Variants of a minibinder against a response regulator receiver domain

The target is a response regulator receiver domain protein from Negativicutes.

Target sequence: MARKCKILISDDSKLLRKQLREELEALDCEVIETENGKEAIAESLGDRPDGVILDIVMPEVNGVEVLRVIKEIDDTIPVVMLSSAGTPEKLMETLKLGALDFIQKPYTPEQIKNAITRIRKKAGLDEQ

Starting binder sequence: DSPEIQEPVDKAARLFADKGASHRSRGEKYAAAIRRVHKRRGIRSRKDQKLFNLKAHDAVLEFLKAQGISQRDIKRFFKHALALLRQ

Backbone model:
């Protein structure tokens, strides 16, 4: 029996984290919550999740910086950017840094499901 | 850099100065050095260890980049180090 897909999420909004956790748990994911970029990097590098969903705008260490550090140290970790502050330039920057995808808030359940499907495939959890 | 992470940076510097060493050996010795610091400084919880490790990794990353070590070699080094630290 396949293990649950482990997804790390990072957003400084408690409300938005709760909403995203509920969406991911409905997709049968195990969710690890972080509130800031430093925690997101430490958790991702420490106990490698199957994927990371990362808000761009966070205090002190923004999500683009988090993405860069994660990819410079362990580029096997898929990272999906989730942001209300998307510009074409930001989108291109994150994709060039190796982000799996960029999702503009407000997201739809379908967008999250598609991202998780891609993460499961990379982790070998895409059956059944 | 704070004194607590200078030891990991110094270790990485010595490991990369040995031009005959493999990235596997470098990563493994670096991970061992990190664990020795955990024990010596009483960093016991997994959460505190991850936070210490991030500080060390970030400082080492910046040092290696400043020394002109390629991203490819940096990633190979960390691949082996992280494999052990995740156990």
């Amino acid at each position: 029996m396949a293990r649950k897909c482990k997804i790390l999420i990072s957003d400084d909004s408690k409300l938005l984290r709760k909403q995203l956790r509920e969406e991911l748990e409905a997709l049968d994911c195990e969710v690890i919550e972080t509130e800031n970029g430093k925690e997101a990097i430490a958790e991702s590098l420490g106990d490698r999740p199957d994927g990371v969903i990362l808000d761009i705008v966070m205090p002190e260490v923004n999500g683009v910086e988090v993405l860069r550090v994660i990819k410079e140290i362990d580029d096997t970790i898929p990272v999906v950017m989730l942001s209300s502050a998307g510009t074409p330039e930001k989108l291109m920057e994150t994709l060039k840094l190796g982000a799996l995808d960029f999702i503009q808030k407000p997201y739809t359940p379908e967008q999250i499901k598609n991202a998780i499907t891609r993460i499961r495939k990379k982790a070998g959890l895409d059956e059944q | 850099d704070s004194p607590e992470i200078q030891e990991p940076v110094d270790k990485a510097a010595r490991l990369f100065a040995d031009k005959g060493a493999s990235h596997r050996s470098r990563g493994e010795k670096y991970a061992a050095a990190i664990r020795r610091v955990h024990k010596r400084r009483g960093i016991r919880s997994r959460k505190d260890q991850k936070l210490f490790n991030l500080k060390a990794h970030d400082a080492v990353l910046e040092f290696l980049k400043a020394q002109g070590i390629s991203q490819r070699d940096i990633k190979r080094f960390f691949k082996h180090a992280l494999a052990l630290l995740r156990q």

All structures and effects on binding described here are computed, not measured.

1. L54M/F78R is predicted to destabilize the complex greatly relative to the starting binder, the first parent. Leu54, on binder helix 3, rests against target Lys38, Ile41 and Ala42, while Phe78, on helix 4, covers target Ile73. Neither replacement keeps a steady contact, and the binder docks differently. Either mutation could be responsible, and neither is kept.

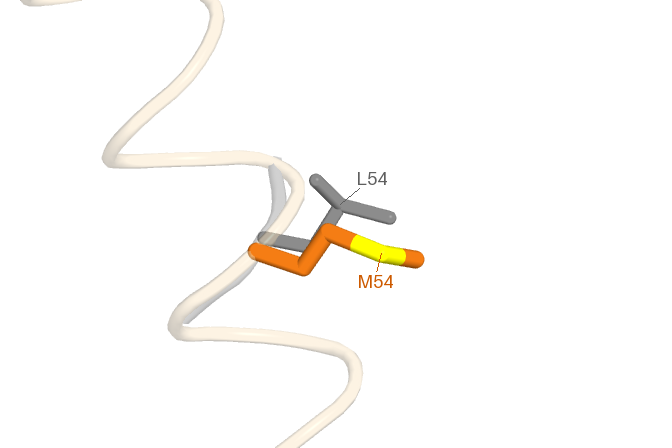
L54M, with the old binder laid onto the new pose and no target residue near enough to draw; close-ups show old side chains gray, new ones orange and target residues blue. Only one of the repeated predictions is pictured each time, with dashes for its possible hydrogen bonds; only those that persist from model to model count as bonds in the text.

2. K50L sharply reduces predicted binding. Lys50, on binder helix 3, lies along target Ala42 and Gly46 and forms salt bridges with Glu43 and Asp47. The variant cannot be placed reliably on the target, probably because leucine offers these carboxylates no countercharge. Lysine stays.

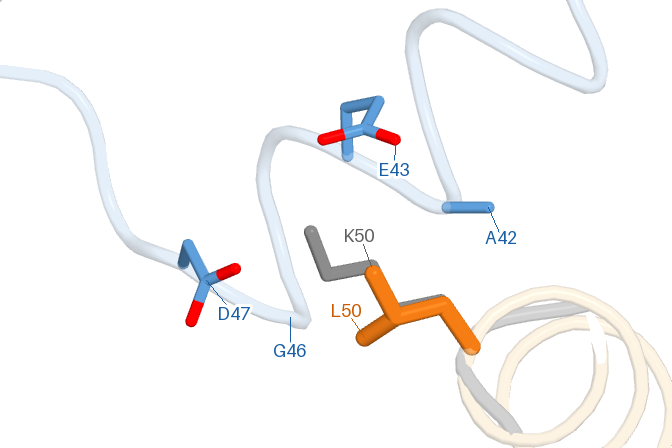
K50L laid onto the parent's pose, with target Ala42, Glu43, Gly46 and Asp47.

3. I74K/R86E is expected to hurt badly. On binder helix 4, Ile74 only grazes target Glu72, whereas Arg86 pairs with target Asp74 and hydrogen-bonds to the backbone of Ser44 and Leu45, despite the target's like-charged Arg48 nearby. No dependable binding mode emerges, and the pair is dropped. Charge reversal beside Asp74 is a plausible cause, though it is not tested alone.

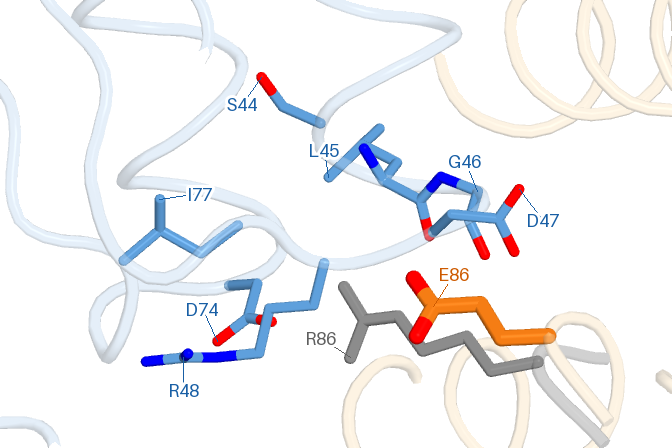
R86E laid onto the parent's pose, with target residues including Ser44, Leu45, Arg48 and Asp74.

4. D1P/L54A is predicted to stabilize the complex. Binder position 1, in a loop, has no lasting target contact before or after. Ala54 gives up target Lys38 but keeps Ile41 and Ala42, and binder Leu51 now reaches Ala42 as well. A smaller side chain may let the helices settle together, although a contribution from the proline cannot be excluded. Both mutations enter the parent.

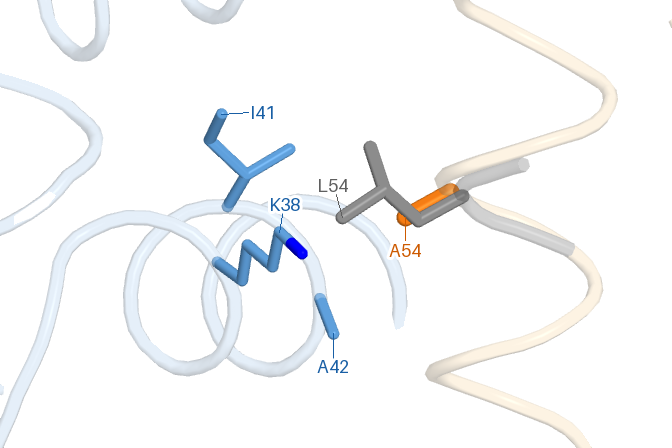
L54A with target Lys38, Ile41 and Ala42.

5. L61P is predicted to be very harmful. Leu61, on binder helix 3, leans against target Glu72 and Ile73, and with proline the binder's placement becomes uncertain. Proline has less nonpolar reach and lacks the amide hydrogen that a helix needs, so both packing and fold may suffer. Leucine is retained.

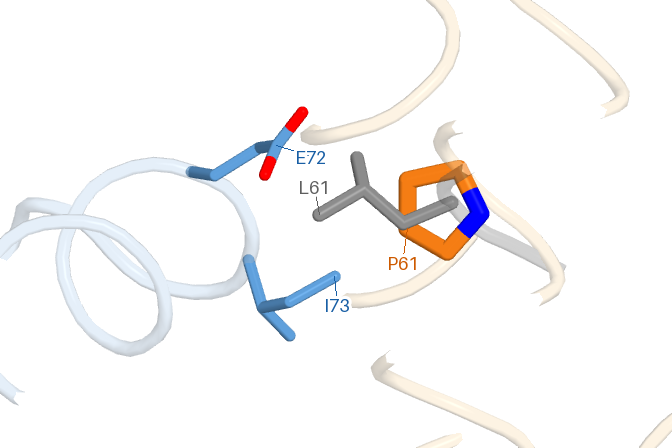
L61P with target Glu72 and Ile73.

6. With K55D, predicted binding is improved. Lys55, on binder helix 3, has no steady partner, but aspartate forms a salt bridge with target Lys38. The gain most likely comes from putting a complementary charge opposite a basic spot on a largely acidic surface. This variant becomes the parent.

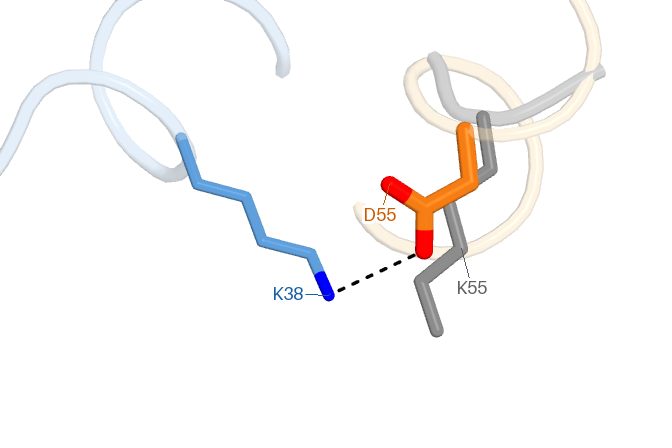
K55D with target Lys38.

7. I74M/F78M is expected to hurt. On binder helix 4, Met74 loses a marginal contact with target Glu72, and Met78 merely brushes Ile73. Binder Lys50 and His57 gain packing, but Ala54 parts from target Ile41, while binder Gln71 and Lys75 stop packing against Glu72 and the like-charged binder Asp58 approaches it. Flexible methionine may be a poor substitute for the aromatic ring, though the mutations are not separated. Neither is kept.

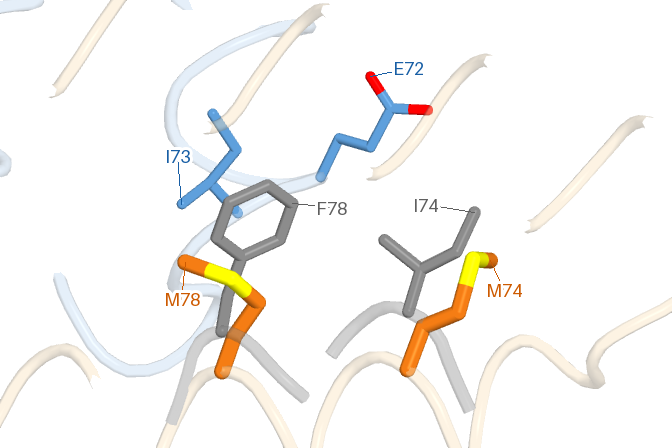
I74M/F78M with target Glu72 and Ile73.

8. L51Y leaves predicted binding essentially unchanged. Leu51, on binder helix 3, touches target Lys38, Glu39 and Ala42. Tyrosine keeps Glu39 and Ala42, while binder Lys50 loses contact with Ala42. The site seems to accommodate a ring without profiting from it, and the parent keeps leucine.

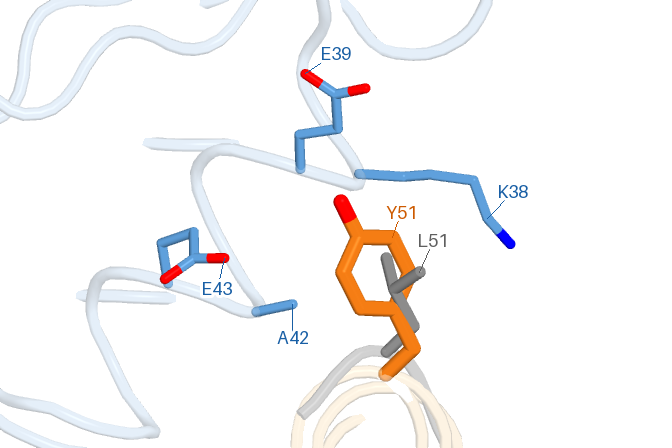
L51Y with target Lys38, Glu39, Ala42 and Glu43.

9. H57K/K75R is predicted to destabilize the complex severely. His57, on binder helix 3, skims target Leu45 and Ile73, and Lys75, on helix 4, lies against target Glu72 and pairs with Asp75. The binder shifts to another pose in which neither new residue holds a contact. Since arginine preserves the charge, a lysine near nonpolar target residues is the likelier cause, but this is unproven. The parent stands.

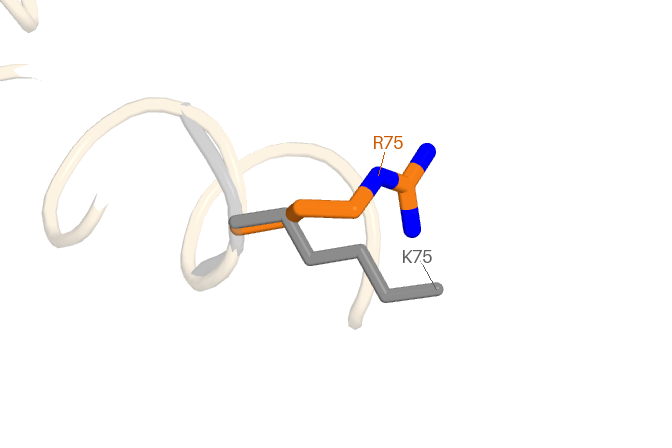
K75R, with the old binder laid onto the new pose and no target residue near enough to draw.

10. K75I is predicted to be harmless but brings no clear gain. The salt bridge to target Asp75 disappears, yet isoleucine lies along the target from Glu72 to Asp75, and binder Gln71 gains a hydrogen bond to the Glu72 backbone. These contacts apparently offset the lost ion pair. The mutation is not carried forward.

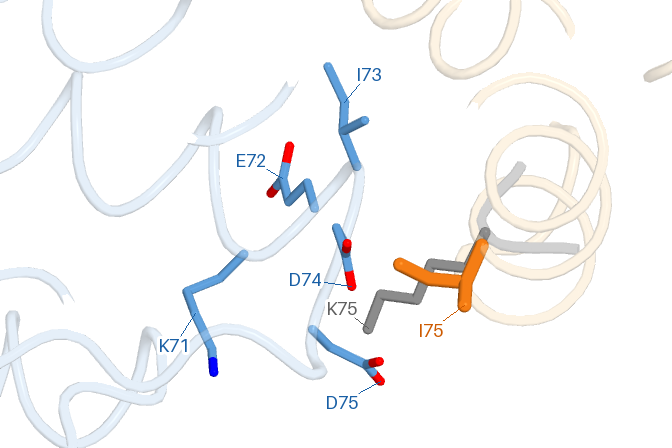
K75I with target Lys71, Glu72, Ile73, Asp74 and Asp75.

11. Q71K is expected neither to help nor to hurt. Gln71, on binder helix 4, touches target Glu72, while lysine finds no steady partner despite its complementary charge. The original contact therefore seems to contribute little. Glutamine remains.

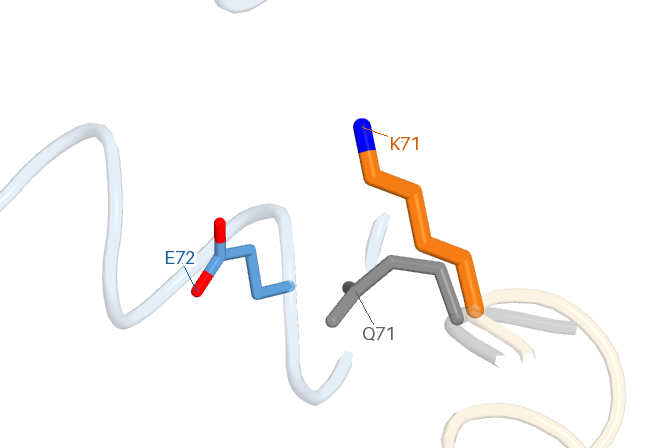
Q71K with target Glu72.

12. With K65R, predicted binding is about the same. Arginine, on binder helix 3, preserves the salt bridge to target Glu72 and adds packing there, as binder Gln71 loses its own contact with that residue. Charge seems to matter more here than the group that carries it. The parent is unchanged.

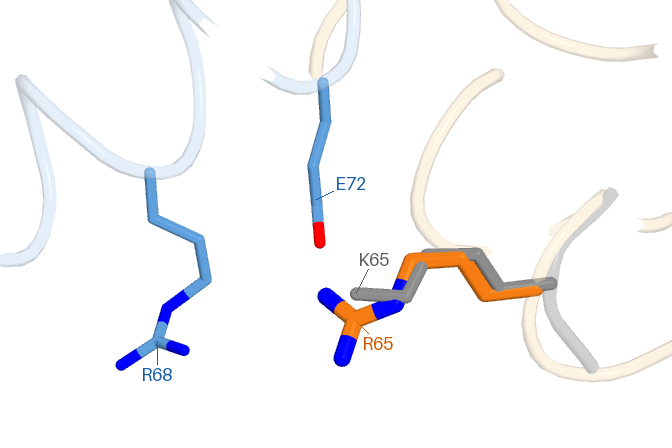
K65R with target Arg68 and Glu72.

13. R86T is predicted to be harmful. In this parent, Arg86 hydrogen-bonds to the backbone of target Leu45, lies against Arg48 and pairs with Asp74. Threonine touches only target Gly46, and binder Lys50 also loses its salt bridge to target Asp47. A short, neutral side chain presumably cannot span this site, and arginine stays.

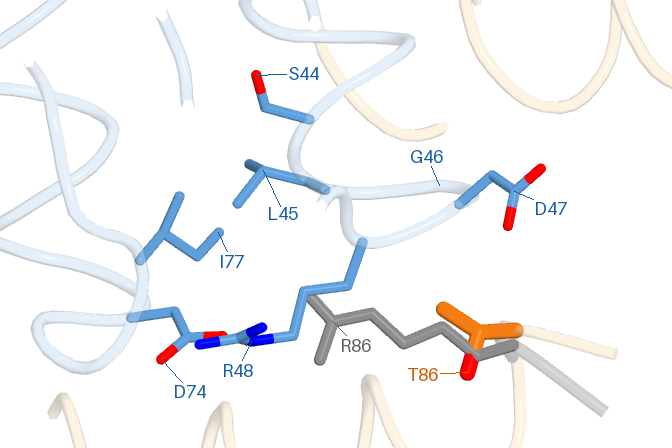
R86T with target residues including Leu45, Gly46, Asp47, Arg48 and Asp74.

14. L61F/K75Y greatly reduces predicted binding. Binder Leu61 and Lys75 both meet target Glu72, with the leucine also on Ile73 and the lysine on Asp75. The variant has no trustworthy docked structure and is set aside. Two rings may crowd the site; binder position 75 tolerates isoleucine, so the lost charge alone is an unlikely explanation.

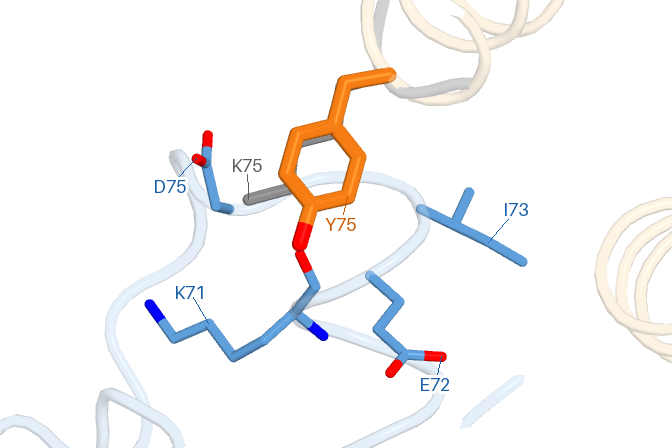
K75Y laid onto the parent's pose, with target Lys71, Glu72, Ile73 and Asp75.

15. L51Q/D55E is expected to hurt substantially. Binder Gln51 only grazes target Lys38 and Ala42, where leucine sat closely, and Glu55 fails to keep the salt bridge to Lys38. Negative charge alone does not secure that pairing here, but the effects of extra length and lost packing cannot be separated. Both mutations are discarded.

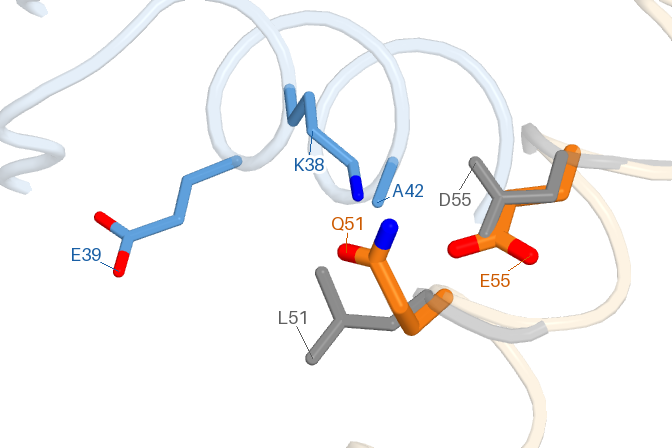
L51Q/D55E with target Lys38, Glu39 and Ala42.

16. K19P is predicted to be neutral. Binder position 19 lies in a loop and makes no steady target contact with either side chain. Such a loop probably accepts proline more readily than an interface helix does. The parent keeps lysine.

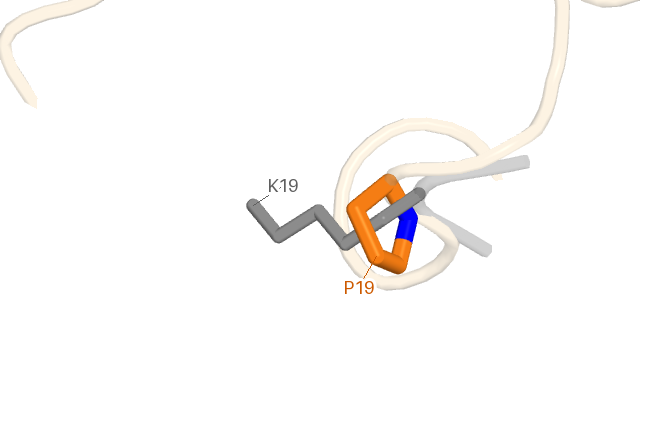
K19P, with no target residue near enough to draw.

17. F78R is predicted to destabilize the complex strongly. Arginine still touches target Ile73 and adds hydrogen bonds to the backbone of Glu72 and Ile73, while binder Lys47 gains a salt bridge to target Glu39. However, binder Arg46 loses its hydrogen bond to the target's Gly46 backbone, and binder Leu61 and Gln71 part from Ile73 and Glu72, respectively. New polar contacts apparently cannot replace nonpolar cover over Ile73, so phenylalanine stays.

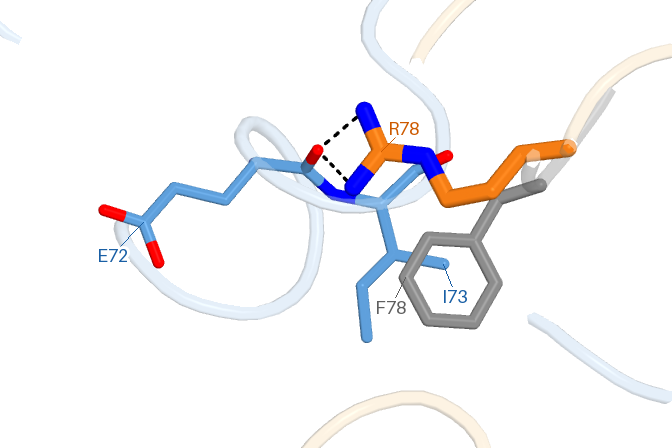
F78R with target Glu72 and Ile73.

18. With F78I/R86V, predicted binding is much reduced. Binder helix 4 loses both the ring on target Ile73 and the charge paired with target Asp74, and no reliable pose remains. Other variants suggest that both positions are sensitive, and β-branched residues may also weaken the helix. The pair is not adopted.

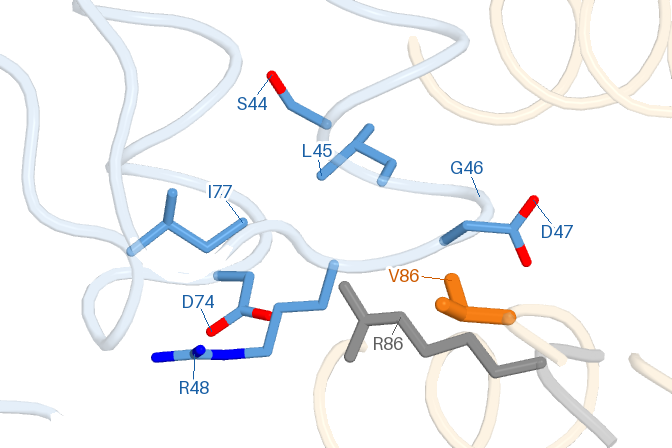
R86V laid onto the parent's pose, with target residues including Leu45, Arg48 and Asp74.

19. K65I/L82F is predicted to be highly harmful. Binder Lys65 pairs with target Glu72, and Leu82, on binder helix 4, rests against target Asp74. The variant's placement is too uncertain to show whether lost charge, added bulk or both are responsible. The parent is retained.

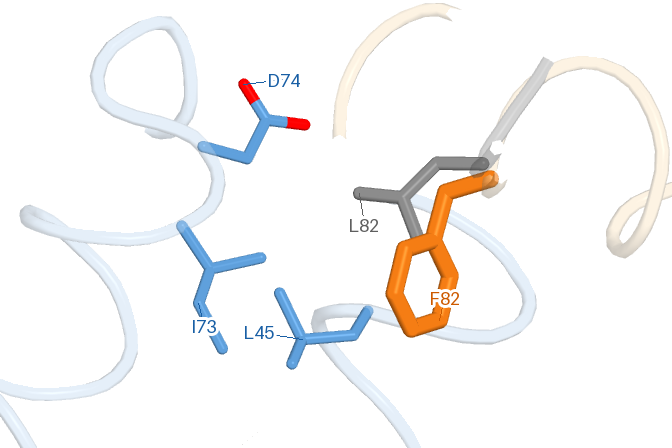
L82F laid onto the parent's pose, with target Leu45, Ile73 and Asp74.

The best design overall is variant 6, which carries D1P/L54A/K55D and is predicted to bind far better than the starting binder.

Final sequence: PSPEIQEPVDKAARLFADKGASHRSRGEKYAAAIRRVHKRRGIRSRKDQKLFNADAHDAVLEFLKAQGISQRDIKRFFKHALALLRQ

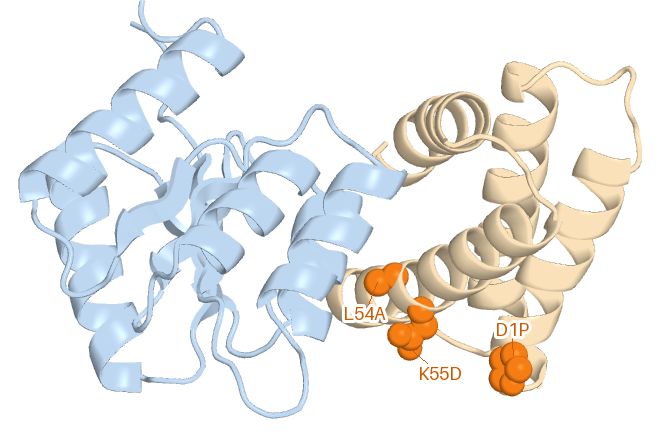
The whole final complex, with the target pale blue, the binder pale orange and side chains that differ from the start as orange spheres.

Against this target, the predictions favor a binder that combines close nonpolar packing with matched charges on helices 3 and 4. Binder Leu61 and Phe78 cover target Ile73, while Leu51 and a small residue at binder position 54 appear to suit the helical face around target Ala42. Among the charges, single mutations best support binder Lys50 opposite target Glu43 and Asp47, binder Arg86 opposite target Asp74, and binder Asp55 opposite target Lys38. Binder Arg46 also pairs with target Asp47, though it is never varied.

There is modelled latitude for tyrosine at binder position 51, arginine at 65, lysine at 71 and isoleucine at 75. The predictions disfavor replacing binder Lys50 or Arg86 with shorter neutral residues, putting arginine in place of Phe78, and introducing proline at position 61. On the weaker evidence of paired mutations, they also argue against aromatic bulk at binder positions 61 and 82 and against lysine at 57.